Side-chain edits in a nanobody designed against a putative guanylyl cyclase

The target is a putative guanylyl cyclase from a viral metagenome, possibly a single domain of that protein.

Target sequence: MLPAFMPVMQRADWDCGVVCLIMLLNVTPKDAYAAARACIRNVEKGGIDVRGMKQIARRLRKSLIVVRDPTPEQLTDATGILYGRKPRGWHYMLLFQGVIYDPSDGVVWDLDEACRYKRFKPRVLLLDAT

Starting nanobody, numbered sequentially along the chain: EVQLVESGGGLVQAGGFLRLSCELRGSTLDGYPVAWFRQAPGKEREFVAGMLRNTFYAEFVKGRFTISRDNAKSTVYLQMSSLKPEDTAIYFCARDKTKGGFSLFGGLDYWGRGTQVTVSS

All structures and binding effects described here are computational predictions rather than measurements.

1. G100I is likely a major setback. Gly100, in the binder's CDR3, only grazes target Trp109 and Glu113, and with isoleucine in its place the complex cannot be modelled reliably. A branched side chain may restrict a loop that relies on glycine's flexibility, but there are no new contacts from which to judge. The starting design remains the parent sequence.

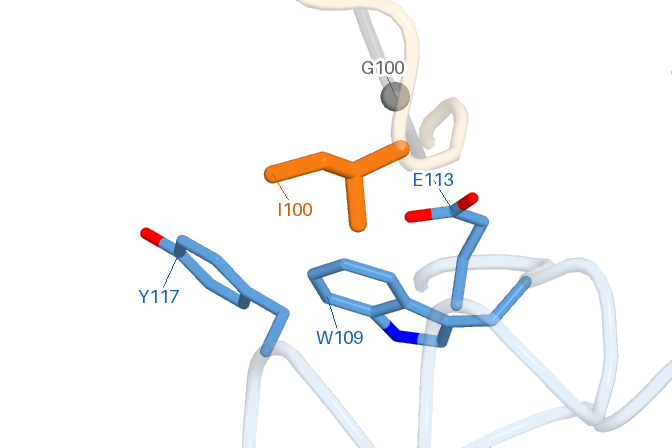
G100I near target Trp109, Glu113 and Tyr117, with the old side chain in gray, the new one in orange and target residues in blue. Dashes in these pictures mark polar contacts in a single prediction; a bond that most other predictions lack is treated as absent in the text.

2. Predicted binding after L52M is about the same. In CDR2, methionine rests against target Val108, Trp109 and Asp110 just as leucine does, and binder Phe102 gains contact with Val108. The site appears to accept a flexible hydrophobic chain of similar volume, without benefiting from it. The parent sequence keeps Leu52.

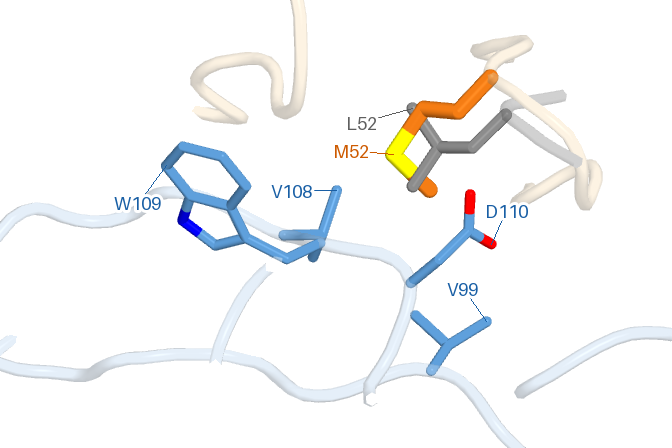
L52M with target Val99, Val108, Trp109 and Asp110.

3. The computed effect of L52A/L104Y on binding is strongly detrimental, and the mutant has no dependable docked structure. In the parent sequence, Leu104 of CDR3 nestles among target Phe5, Pro7, Tyr101 and Val108, and its backbone hydrogen-bonds to that of target Gly106. Tyrosine could crowd this site, while alanine would remove most of the hydrophobic surface that Leu52 supplies. Either edit could be responsible, and neither is kept.

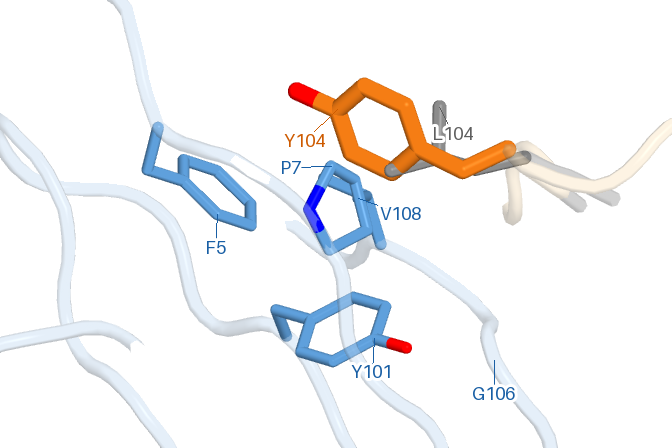
L104Y among target Phe5, Pro7, Tyr101, Gly106 and Val108.

4. L52F/F102P is likely a severe setback, again leaving the binder's placement unresolved. Phe102 in CDR3 forms a main-chain hydrogen bond with Val108, on a strand of the target. Proline lacks an amide hydrogen and constrains the backbone, so it may disrupt this pairing. The bulkier ring at binder position 52 could also contribute, and both edits are discarded.

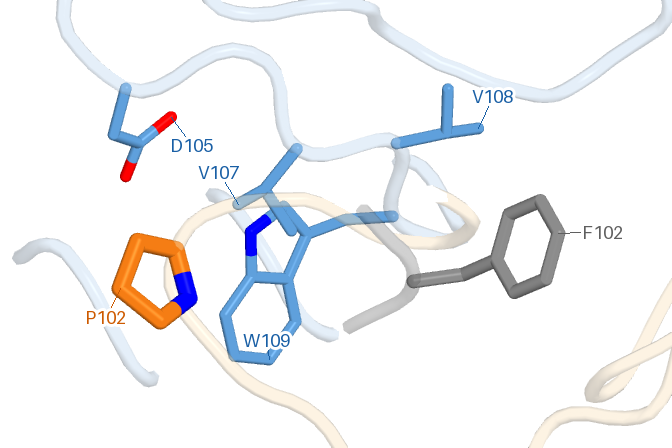
F102P, with the mutant superimposed on the earlier design's pose, beside target Asp105, Val107, Val108 and Trp109.

5. Binding after Y57F/E59W is predicted to be stronger. In CDR2, Glu59 lies against target Ala4, whereas Trp59 lies against Met6 in the same N-terminal loop. Binder residue 57 stays peripheral, exchanging a faint contact with target Gln97 for one with Ala4. Binder Phe102 gains contact with target Val108, although binder Asn54 loses its hydrogen bond to the target Gly98 backbone and binder Phe56 leaves target Phe96. An indole plausibly suits this nonpolar loop better than a carboxylate, but the two edits cannot be credited separately. This mutant becomes the parent sequence.

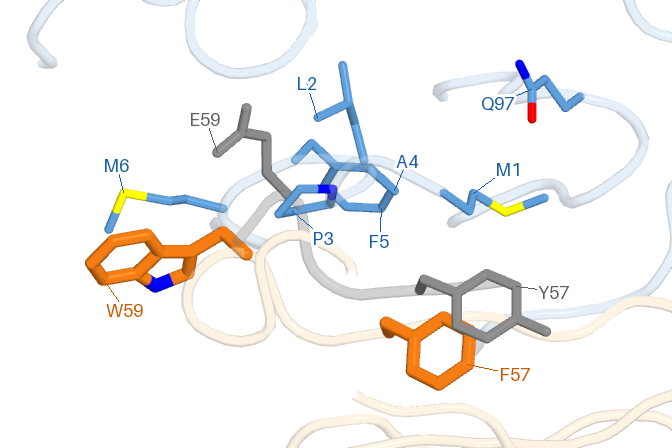
Y57F/E59W with target residues Met1 to Met6 and Gln97.

6. The modelled effect of G100I on the new parent sequence is detrimental. This time a complex is obtained, with Ile100 against target Trp109 and Tyr117. Binder Trp59 gains side-chain and backbone contact with target Phe5, and binder Asn54 bonds to the target Gln97 backbone. However, binder Arg53 loses its backbone hydrogen bond and packing with target Asp110, and binder Phe102 loses its packing with target Val108. The added bulk seems to shift the binder at a net cost, and Gly100 stays.

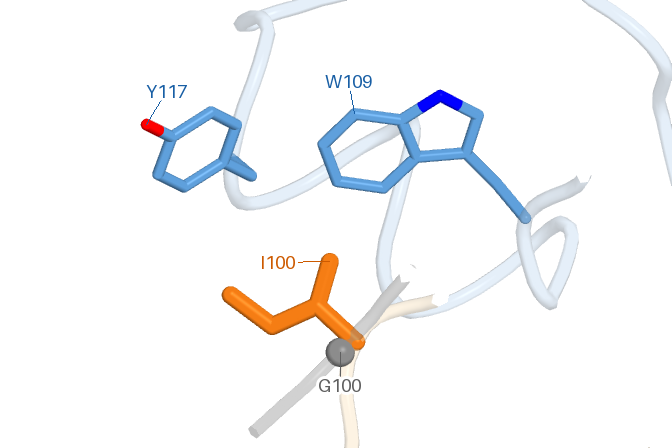
G100I beside target Trp109 and Tyr117.

7. L52F is likely a setback. The ring keeps leucine's contacts with target Trp109 and Asp110 but trades Val108 for Val99, and the neighboring binder Arg53 loses its backbone hydrogen bond to Asp110. A rigid aromatic group may fit here only by disturbing the adjacent part of CDR2. The edit is dropped.

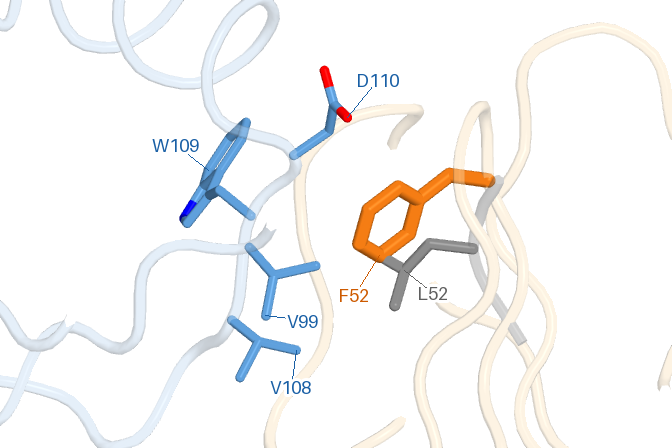
L52F with target Val99, Val108, Trp109 and Asp110.

8. Binding after R53K/F102P is expected to be much weaker, and no credible complex emerges. Arg53 in the parent's CDR2 forms salt bridges with target Asp110 and Asp112. Lysine preserves the charge but lacks the broad guanidinium group that can span neighboring carboxylates. Proline again threatens the backbone pairing with target Val108, so this mutant does not establish whether lysine alone is tolerated. The parent sequence is unchanged.

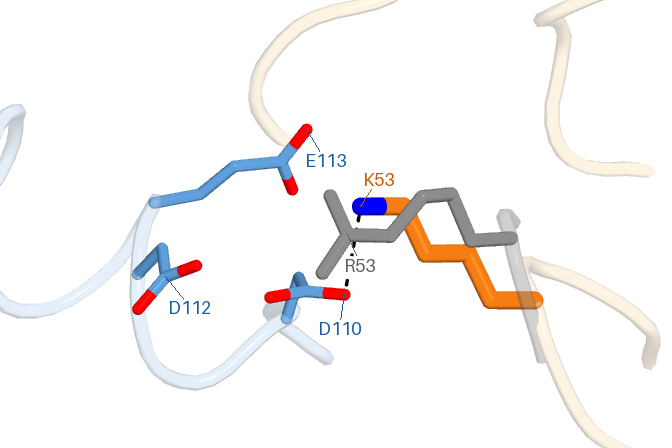
R53K facing target Asp110, Asp112 and Glu113.

9. The predicted effect of S103N on binding is essentially neutral. Ser103 in CDR3 only skims target Asp105, Gly106 and Val107, while the longer asparagine hydrogen-bonds to the Asp105 backbone and leans on Val107. The new bond may merely replace one with water, which would explain the lack of gain. Serine is retained.

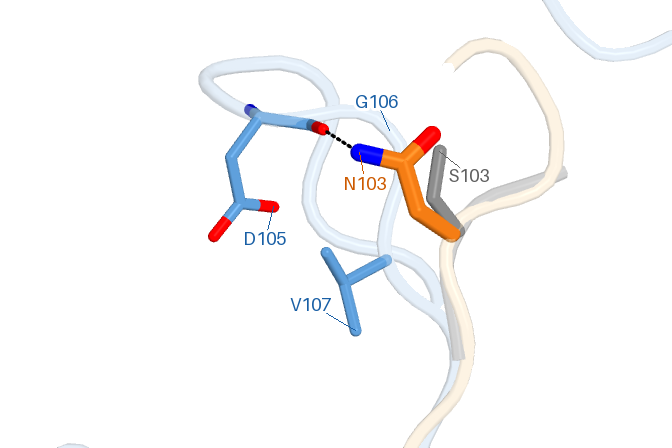
S103N alongside target Asp105, Gly106 and Val107.

10. F102V is likely an improvement. Valine preserves the main-chain hydrogen bond with target Val108 while giving up the ring's packing against it. Elsewhere, binder Asn54 recovers its hydrogen bond and contact with target Gly98, and binder Trp59 pairs its backbone with that of target Phe5. A compact, β-branched residue favors an extended backbone and may let both CDRs seat more comfortably. The edit joins Y57F/E59W in the parent sequence.

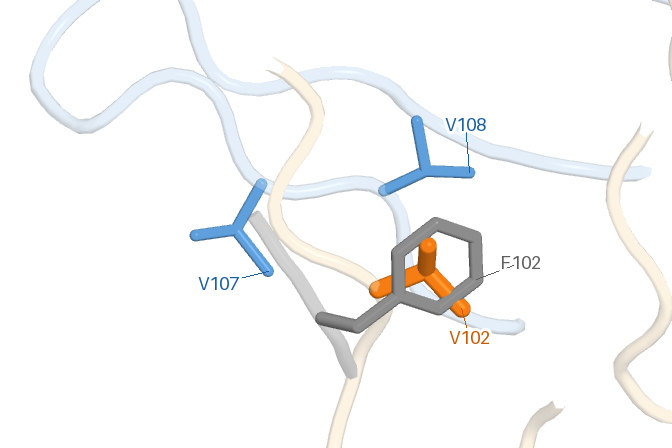
F102V beside target Val107 and Val108.

11. Computed binding after G100I/V102L is weaker. Ile100 again reaches target Trp109 and Tyr117, and Leu102 maintains the backbone bond to target Val108, but binder Leu52 loses the contact with target Val99 that it has in the current parent. The decline agrees with the earlier G100I mutants, leaving the effect of Leu102 itself unknown. Neither edit is carried forward.

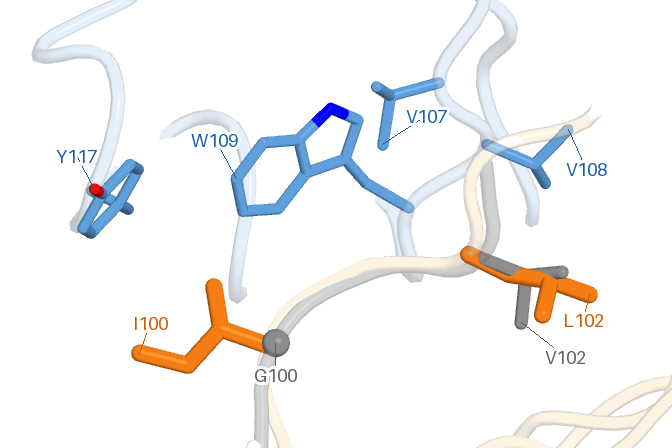
G100I/V102L with target Val107, Val108, Trp109 and Tyr117.

12. The predicted effect of L104D on binding is highly detrimental, and the binder no longer docks convincingly. Aspartate puts a short, charged side chain where leucine meets target Phe5, Pro7, Tyr101 and Val108. It presumably forfeits hydrophobic contact and would be costly to bury in such nonpolar surroundings. Leu104 stays.

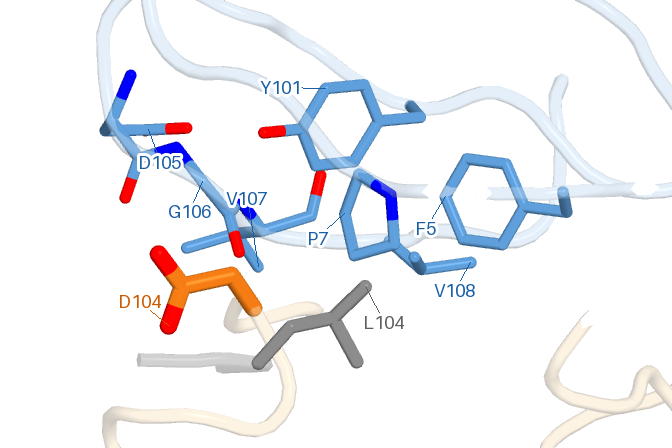
L104D, with the mutant superimposed on the earlier design's pose, amid target Phe5, Pro7, Tyr101 and Asp105 to Val108.

13. L52F/T55V is likely a large setback. Phe52 touches the same target residues as leucine (Val99, Val108, Trp109 and Asp110), while Val55, also in CDR2, loses threonine's slight contact with target Gln97. Binder Asn54 loses its hydrogen bond and packing with target Gly98, and binder Phe56 leaves target Val99, although binder Phe57 now reaches target Leu2. The pair appears to unsettle CDR2 and is not adopted.

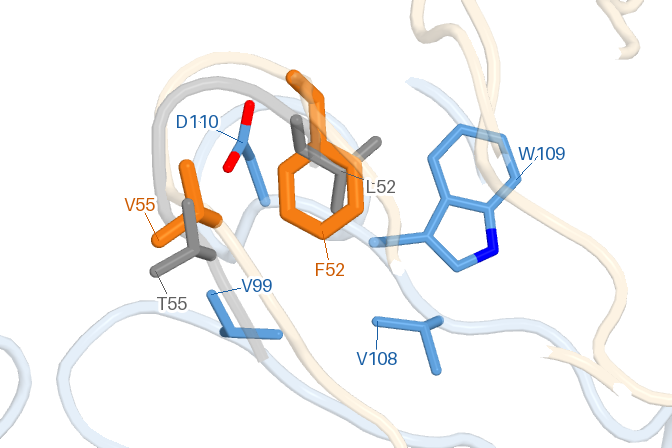
L52F/T55V with target Val99, Val108, Trp109 and Asp110.

14. Modelled binding after L52F alone is much weaker. The ring still meets target Val108, Trp109 and Asp110 but loses Val99, and binder Asn54 no longer lies against target Gly98. These modest changes do not fully explain so large a decline. The mutant does show that L52F is damaging without T55V, and Leu52 is retained.

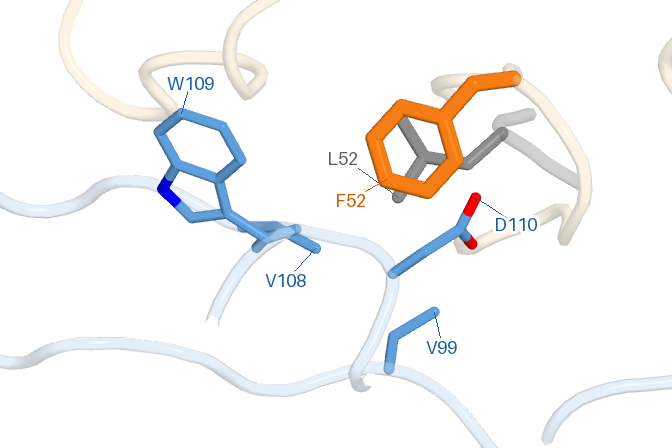
The single edit L52F against target Val99, Val108, Trp109 and Asp110.

15. The effect of L108P on binding is predicted to be detrimental. Neither leucine nor proline at this CDR3 position makes lasting contact with the target. Even so, binder Asn54 loses its hydrogen bond and contact with target Gly98, and binder Trp59 loses its packing with target Phe5. Binder Phe57 meanwhile gains contact with target Leu2 and backbone bonds to Pro3 and Phe5. Proline probably acts indirectly, by reshaping the loop, and the edit is not kept.

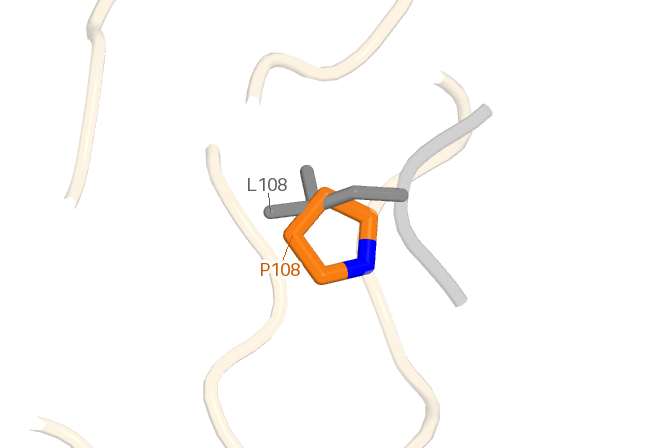
L108P, with no target residue near enough to be drawn.

The best design overall is the tenth mutant, carrying Y57F/E59W/F102V. It is predicted to bind far better than the starting nanobody, although confidence in its modelled interface is only moderate.

Final sequence: EVQLVESGGGLVQAGGFLRLSCELRGSTLDGYPVAWFRQAPGKEREFVAGMLRNTFFAWFVKGRFTISRDNAKSTVYLQMSSLKPEDTAIYFCARDKTKGGVSLFGGLDYWGRGTQVTVSS

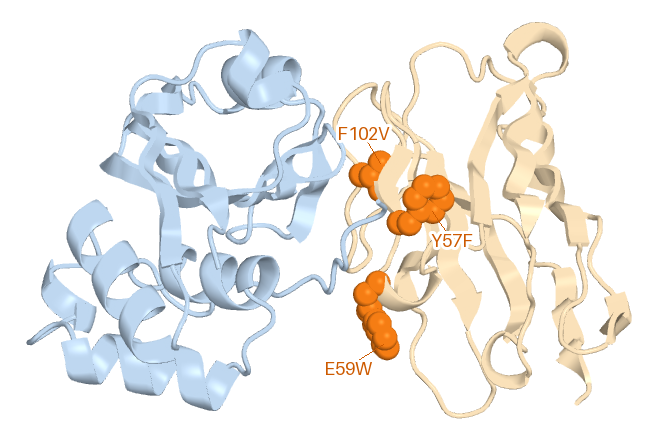
The final complex, with the target in pale blue, the binder in pale orange and side chains that differ from the start as orange spheres.

The predictions favor a binder that pairs its backbone with the target strand at Gly106 and Val108 and covers the nonpolar surface around it. In CDR3, this means compact Val102, aliphatic Leu104 and flexible Gly100. Binder Phe105, which was never varied, extends the coverage to target Pro7, Met9 and Tyr101.

In CDR2, the predictions favor a medium-sized, nonaromatic hydrophobe at position 52, either leucine or methionine, and the Phe57/Trp59 pair, with tryptophan along target Ala4 to Met6. The best model also has binder Arg53 bridging target Asp110 and Asp112, binder Asn54 bonding to the target Gly98 backbone and binder Phe56 covering target Phe96, Val99 and Val108, though no mutant tests these individually.

The predictions argue against isoleucine at binder position 100, phenylalanine at 52, a negative charge at 104 and proline at 108. Pro102 and Tyr104 are also suspect, but appear only alongside other edits. Additional contacts at the edited residue are no guarantee of better predicted binding, particularly when established ones elsewhere are lost.